# Tuning a nanobody against a SpoVT-AbrB domain protein

The starting design is a nanobody that sits against its target mainly through two loops, CDR1 and CDR3. The target is a SpoVT-AbrB domain-containing protein from Turicibacter sanguinis.

Target sequence: MERQFDCQGRLTLPAEMRSKLGIKESDNLYIGLSGNVIYISKDKVTDFISRKVDVHGRISIPIEFKRTLSISDESLVHCELETDLIRITRSNVCCAMCGKMSDVITFKDVRICYSCIKEIKLRKF

Starting nanobody: QLQLVESGGGLVQAGGSMRLSCAASRNIIDYDLGWHRQAPGKQRELVAKIAGDVTDYADSVKGRFTISRDNTKNTVYLQMNSLKVEDTAVYYCAARHPFINLDYWGQGTQVTVSS

Computed backbone of the complex, before any changes:
């Protein structure tokens, strides 16, 4: 499932995933980064940080995780449900460099937008 | 929260066979699964592990023990053949996430091998 960060860096967790995991308003969830994947767990995980779920099923994702995944505000992410975890990855429908959704082409299995292509082409070698 | 419950332990004569089962409360497809054991006065040790289709065993049980999983029944098994008195221990089922530090453990089942 694709989801978008809001302008405050919060992500609405899919309602079906919240129901399957028993996630409710004001629950603490544990958020960590491993191998370009953000994991969200209802159970405590070593080295994960805690965040509360708000009344709308939103959770704040640490800025450092977004930076590591090259995710900008309002970027799309892909949400998947494991047995006990929510996996969040960078969406493959966006530019891999800037996260832009428009004017994106596929080159060698990587999606890249024309504005990033133009910036690369203007660079002196 | 994933729960693991072991069963099938008990008393068995040396040279005999026993099958342990571990029932999971949820789907186990996303986990690496294992059996550990702890003999009195000893540290807990890994006995057998299954990750995907790959199995690994402690040297002391190779050729005698077989781990398997049935994802449709949310169950992992340990078939123990040619049992020795040294195999006497509490056996624990474990599920470990392959990419993050998330482990679940059963309460254990006693296996006693008599001579």

Every structure and binding effect here is computed, not measured. Residues are numbered sequentially along each chain, not by an antibody scheme.

CDR1 faces an acidic target loop made of E82, T83 and D84. Binder R26 forms a salt bridge with target D84, while binder N27, D30 and Y31 supply hydrogen bonds. In CDR3, H97, I100 and L102 cover a largely hydrophobic patch of target Y39, V45, F48 and L85. Binder Q1 and Y104 meet target D43.

## Round 1: D30E and Y104L

Problem: What do a longer acid at 30 and a leucine at 104 do?

Solution: D30E with Y104L is far inferior by the score. In the baseline, D30 hydrogen-bonds to the side chain and backbone of target T83, and Y104 to target D43. Glutamate may overreach, and leucine has no hydroxyl, but the variant cannot be placed reliably enough to tell.

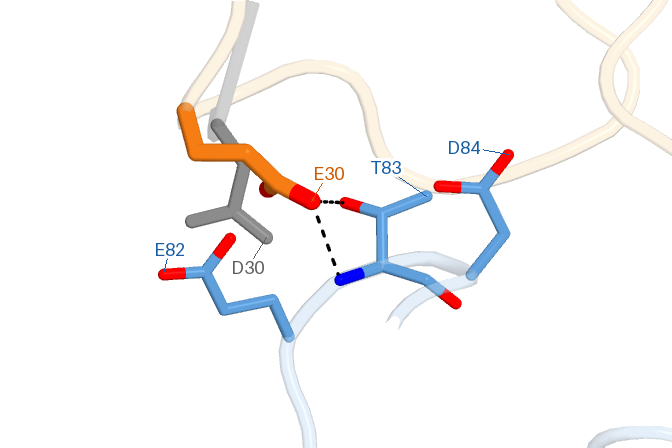
D30E, with the old side chain in gray, the new in orange, and target E82, T83 and D84 in blue. Each close-up shows one of several predicted models, with close polar atoms joined by dashes; the text follows the consensus of the predictions, so the two can differ.

## Round 2: D30H and Y104Q

Problem: How do histidine and glutamine fare at the same positions?

Solution: D30H with Y104Q is much less likely to bind, by the model, and has no dependable pose. Histidine removes a negative charge beside target E82, but may not reproduce aspartate's bonds to target T83. Losing the tyrosine could also contribute.

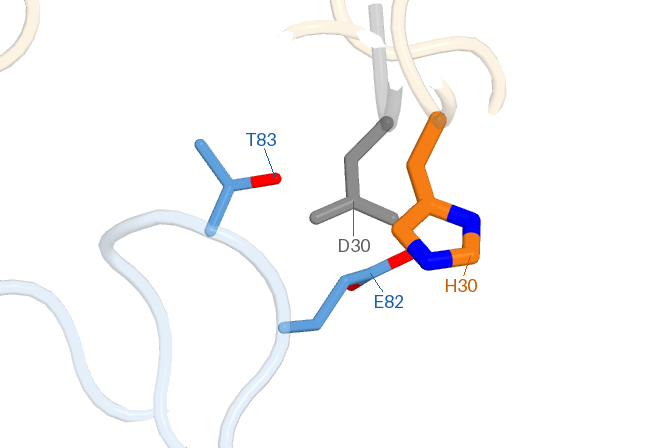
D30H beside target E82 and T83.

## Round 3: Y31L and L102F

Problem: What if CDR1 gives up an aromatic ring and CDR3 takes one on?

Solution: By the score, Y31L with L102F is far inferior, and its placement is uncertain. Leucine cannot keep Y31's hydrogen bond to target D84, and phenylalanine may be too bulky where L102 rests against target V45 and L85.

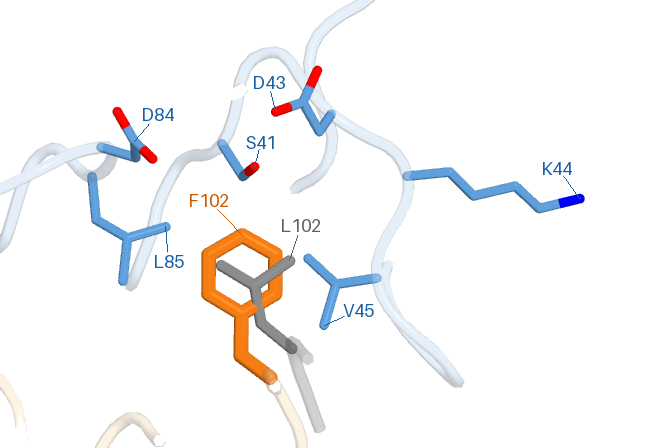
L102F near target D43, V45 and L85.

## Round 4: R96S and F99E

Problem: Does making CDR3 more negative matter?

Solution: R96S with F99E is about level by the score, so the baseline stays. Neither residue at 96 holds a lasting contact with the target. E99 keeps the backbone hydrogen bond to target S34, which needs no particular side chain, and adds contact with target Y39.

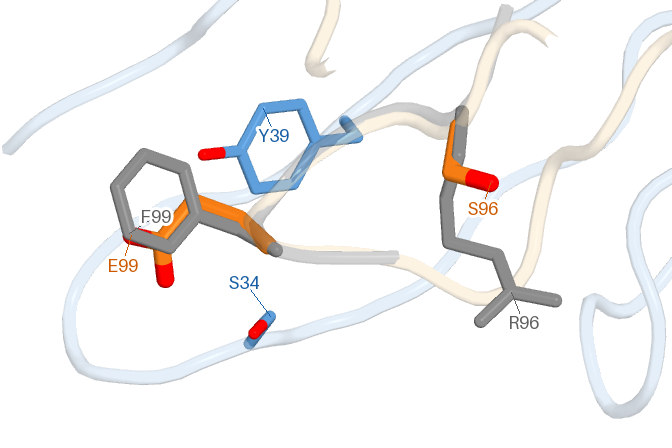
F99E and R96S with target S34 and Y39.

## Round 5: N27S and F99H

Problem: What about serine at 27 and histidine at 99?

Solution: N27S with F99H is superior by the score and becomes the baseline. H99 keeps the backbone bond to target S34 and now leans against target Y39. S27 loses a backbone bond to target T83 and only grazes it. The Y39 contact may help, but E99 also made it without a net gain, so the credit is unclear.

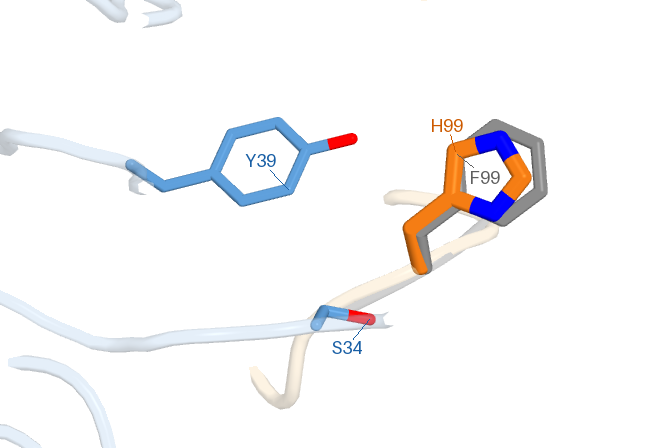
F99H beside target S34 and Y39.

## Round 6: H99I and N101W

Problem: How does a more hydrophobic CDR3 fare?

Solution: By the model, H99I with N101W is far less likely to bind, and no clear pose emerges. Isoleucine replaces the ring lying against target Y39. N101 only skims target V45, T46 and D47, where there may be too little room for tryptophan.

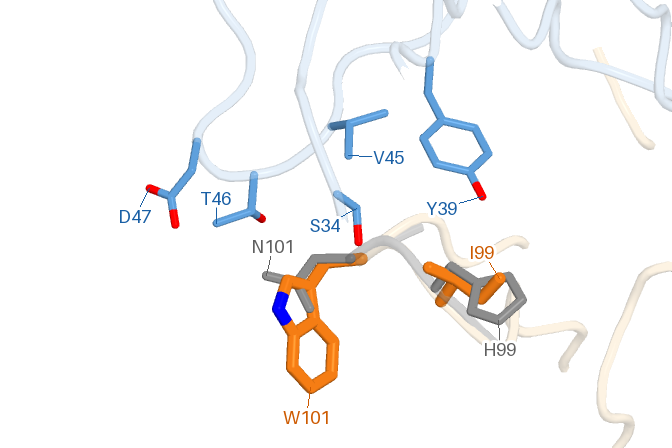
H99I and N101W with target S34, Y39, V45, T46 and D47.

## Round 7: D30I and H97P

Problem: What follows when two polar residues become isoleucine and proline?

Solution: D30I with H97P is far inferior by the score, with no trustworthy placement. Neither new side chain can supply the old hydrogen bonds, from D30 to target T83 and from H97 to target E82. Proline may also bend CDR3 away from target Y39 and L85.

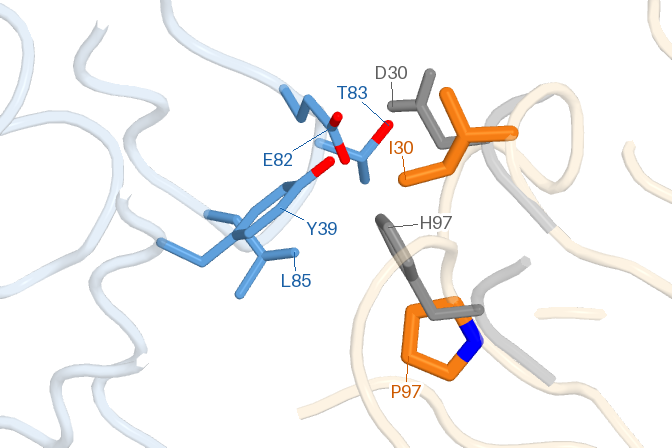
D30I and H97P, overlaid on the earlier pose, with target Y39, E82, T83 and L85.

## Round 8: N101Y and Y104N

Problem: What if an asparagine and a tyrosine in CDR3 trade places?

Solution: N101Y with Y104N is less likely to bind, by the model. Y101 gains fuller contact with target T46, but N104 loses the hydrogen bond to target D43, and binder L102 slips off target V45. Those losses seem to outweigh the gain.

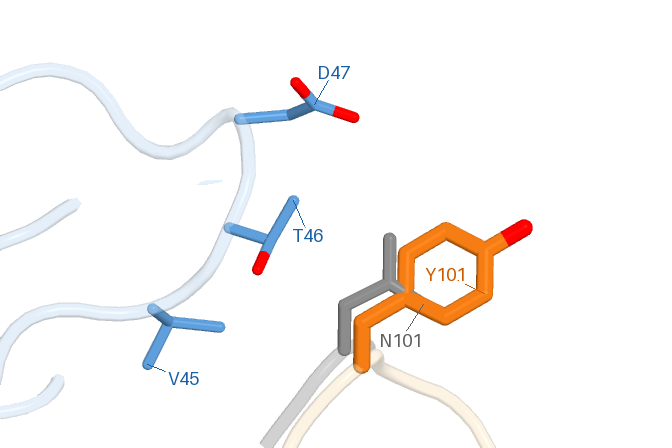
N101Y beside target V45, T46 and D47.

## Round 9: S27H and D30Q

Problem: How does CDR1 respond to histidine at 27 and a neutral amide at 30?

Solution: S27H with D30Q is inferior by the score. H27, like serine, only brushes target T83. Q30 keeps the hydrogen bonds to that threonine and removes the like-charge pairing with target E82. Binder N101 gains contact with target T46, but binder Y31 loses its bond to target D84, a possible reason for the decline.

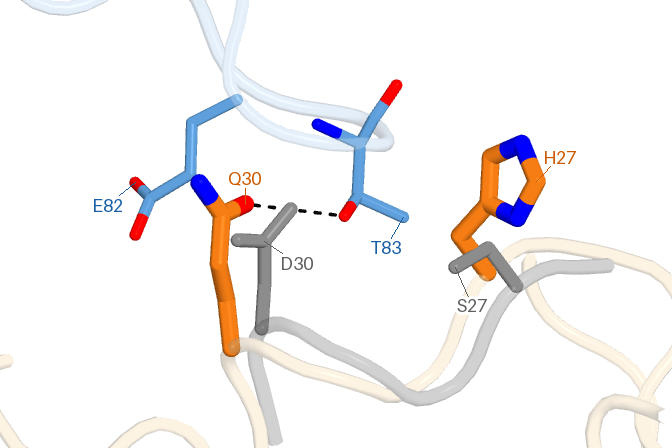
D30Q and S27H with target E82 and T83.

## Round 10: R26H and Y104F

Problem: What happens with histidine at 26 and no hydroxyl at 104?

Solution: R26H with Y104F is more likely to bind, by the model, and both mutations carry forward. H26 exchanges the salt bridge to target D84 for a hydrogen bond and lies against target T83 and D84. F104 rests on target D43 instead of hydrogen-bonding to it. Close ring contact may be worth more here than polar pairings that compete with water.

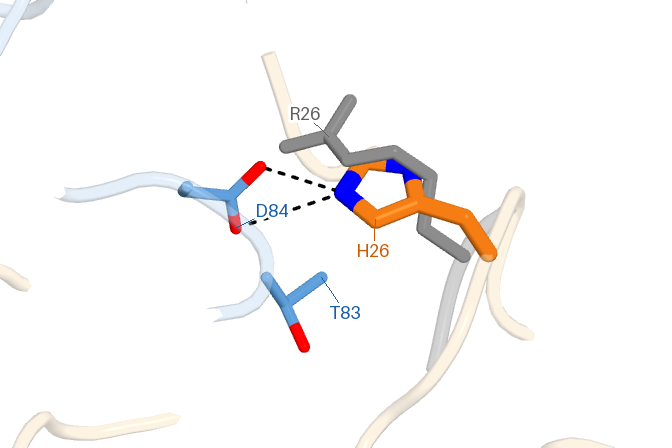
R26H beside target T83 and D84.

## Round 11: D30T and I100F

Problem: What do threonine at 30 and phenylalanine at 100 bring?

Solution: By the score, D30T with I100F is far inferior, and its pose is unresolved. I100 nestles among target Y39, V45, F48 and L85, a site that may not fit a broad, flat ring. Threonine could also disturb the bonds D30 makes to target T83.

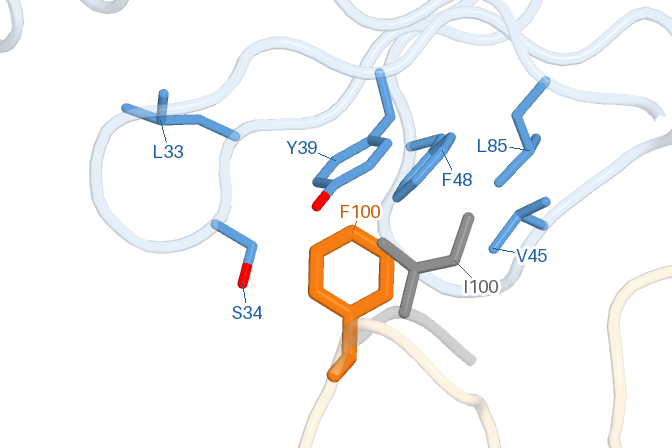
I100F among target Y39, V45, F48 and L85.

## Round 12: H97I and L102Y

Problem: How do isoleucine and tyrosine fare over the hydrophobic patch?

Solution: H97I with L102Y is much less likely to bind, by the model, and cannot be positioned with confidence. H97 both touches and hydrogen-bonds to target E82, a bond isoleucine's side chain cannot make. Tyrosine may crowd target V45 and L85, as suspected for phenylalanine.

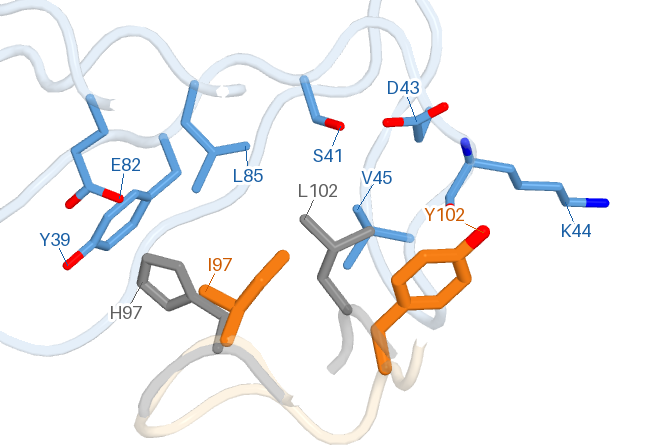
L102Y and H97I, overlaid on the earlier pose, with target Y39, V45, E82 and L85.

## Round 13: H26Y and L33M

Problem: What comes of a larger ring at 26 and methionine at 33?

Solution: H26Y with L33M is superior by the score, giving a new baseline. Y26 keeps histidine's contacts with target T83 and D84, hydrogen bond included, and binder Y31 now also presses against D84. Tyrosine may seat CDR1 more snugly. Binder position 33 has no stable target contact before or after, though it could shape the loop indirectly.

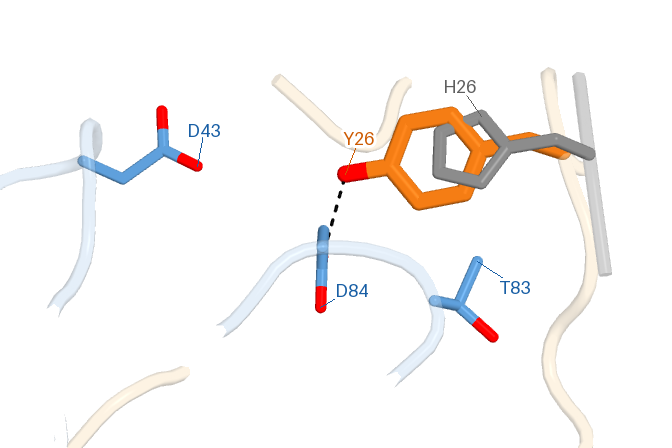
H26Y with target D43, T83 and D84.

## Round 14: Y26R and H99N

Problem: What if arginine returns to 26, alongside asparagine at 99?

Solution: By the model, Y26R with H99N is less likely to bind. R26 restores the salt bridge to target D84, but the ring's packing disappears, as does binder Y31's against D84. N99 keeps histidine's contacts and adds a hydrogen bond to target Y39, so position 26 looks the likelier cause.

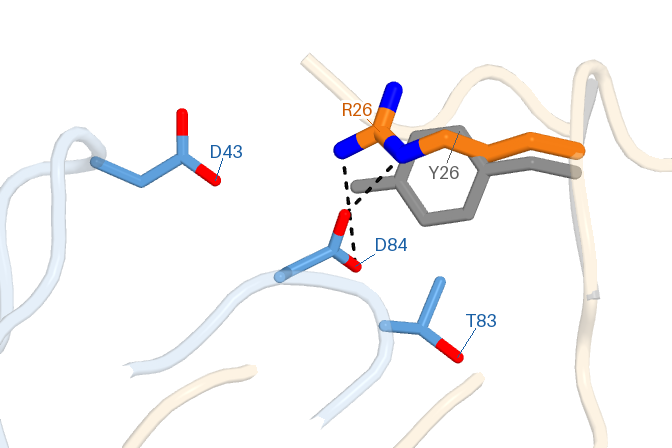
Y26R with target D43, T83 and D84.

## Round 15: H99S and I100D

Problem: How do small polar side chains fare in the middle of CDR3?

Solution: H99S with I100D is far inferior by the score and finds no convincing pose. Aspartate would bury a charge where I100 meets target V45, F48 and L85, which is usually costly. Serine also offers less surface to target Y39.

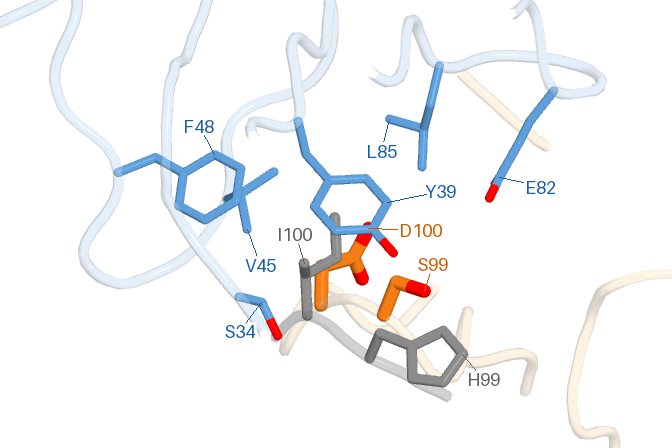
I100D and H99S, overlaid on the earlier pose, with target S34, Y39, V45, F48 and L85.

## Round 16: Y31I and L102E

Problem: What about isoleucine at 31 and glutamate at 102?

Solution: Y31I with L102E is far less likely to bind, by the model, and its new contacts are uncertain. Isoleucine lacks the hydroxyl that reaches target D84. Glutamate would replace leucine's nonpolar contact with target V45 with a charge, on an already acidic surface.

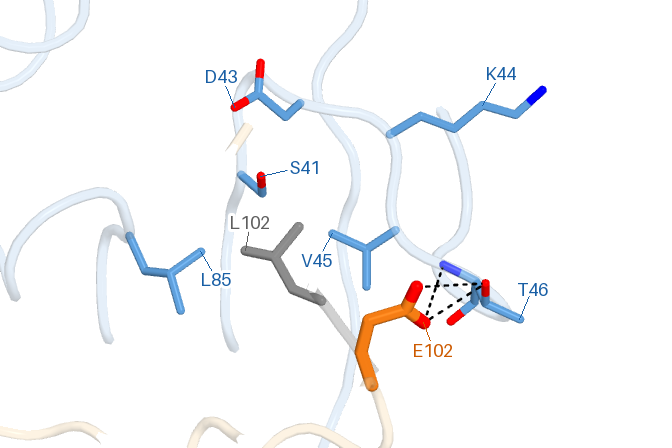
L102E near target D43, K44, V45 and L85.

## Round 17: Y26H and N101F

Problem: What if histidine returns to 26, with phenylalanine at 101?

Solution: By the score, Y26H with N101F is inferior. H26 keeps the contacts with target T83 and D84, but binder Y31 no longer presses against D84. F101 touches target T46 but lacks the backbone-to-backbone hydrogen bond that N101 makes with it in this baseline. Either loss could matter.

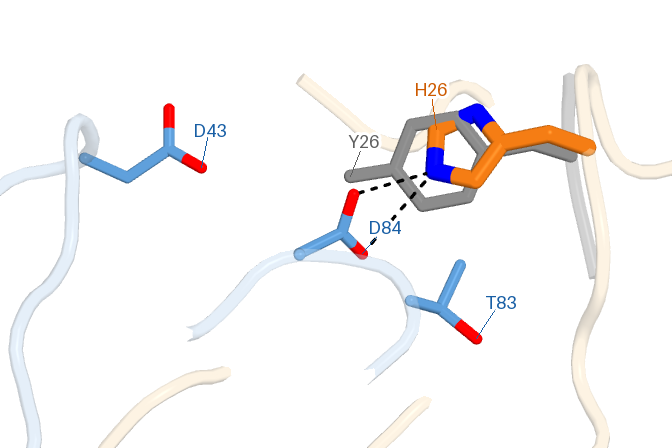
Y26H with target D43, T83 and D84.

## Round 18: D30R and F104Y

Problem: What do a reversed charge at 30 and a restored hydroxyl at 104 do?

Solution: D30R with F104Y is far inferior by the score. R30 forms a salt bridge with target E82, and Y104 hydrogen-bonds to target D43 and D84. However, the bonds to target T83 vanish, R30 approaches the positive target R87, and binder Y31 loses its packing against target D84. Local fit seems to matter more than an opposite charge.

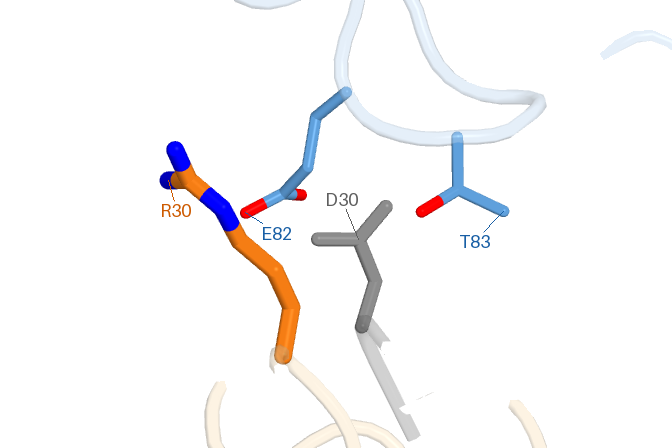
D30R beside target E82 and T83.

## Round 19: I100W and F104Y

Problem: How does tryptophan at 100 fare with tyrosine at 104?

Solution: By the model, I100W with F104Y is much less likely to bind, and it has no reliable placement. Tryptophan probably overfills the site among target Y39, V45, F48 and L85, although the change beside target D43 may share the blame.

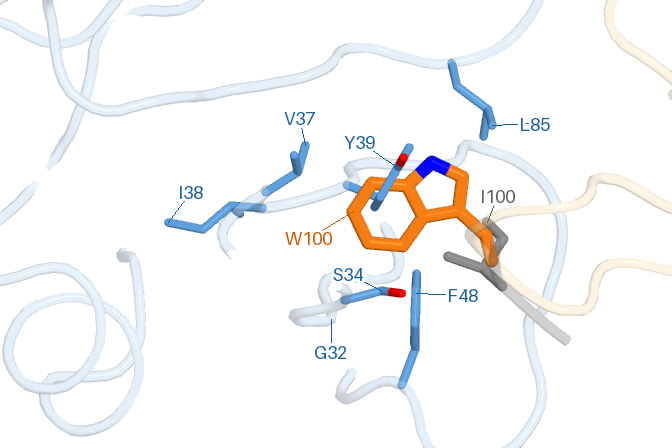
I100W, overlaid on the earlier pose, with target Y39, F48 and L85.

## What this target wants

The best design comes from round 13 and carries R26Y, N27S, L33M, F99H and Y104F. It is far superior to the start by the score, and its predicted interface is moderately confident.

Final nanobody: QLQLVESGGGLVQAGGSMRLSCAASYSIIDYDMGWHRQAPGKQRELVAKIAGDVTDYADSVKGRFTISRDNTKNTVYLQMNSLKVEDTAVYYCAARHPHINLDFWGQGTQVTVSS

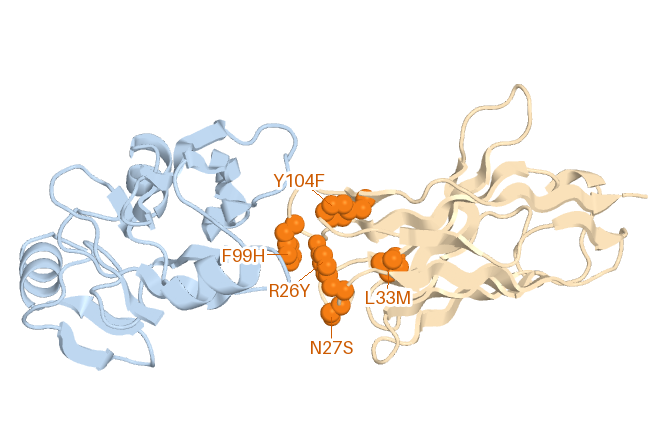
The final complex, with the target in pale blue, the binder in pale orange and side chains that differ from the start as orange spheres.

Because mutations come in pairs, preferences at single positions are inferences. Along the target's E82 to D84 loop, the predictions favor binder tyrosines at 26 and 31, which combine ring contact with hydrogen bonds. They also favor aspartate at 30, bonded to target T83 despite the neighboring acid.

Over the hydrophobic patch, they favor medium-sized aliphatic side chains, binder I100 and L102, with H97 linking that patch to target E82. Around it, binder H99 and N101 make backbone bonds to target S34 and T46, and binder F104 lies against target D43.

The predictions argue against replacing binder D30, Y31 or H97, putting aromatic rings at 100 to 102, or placing acids at 100 or 102. Overall, they favor close fit and well-placed hydrogen bonds over added salt bridges.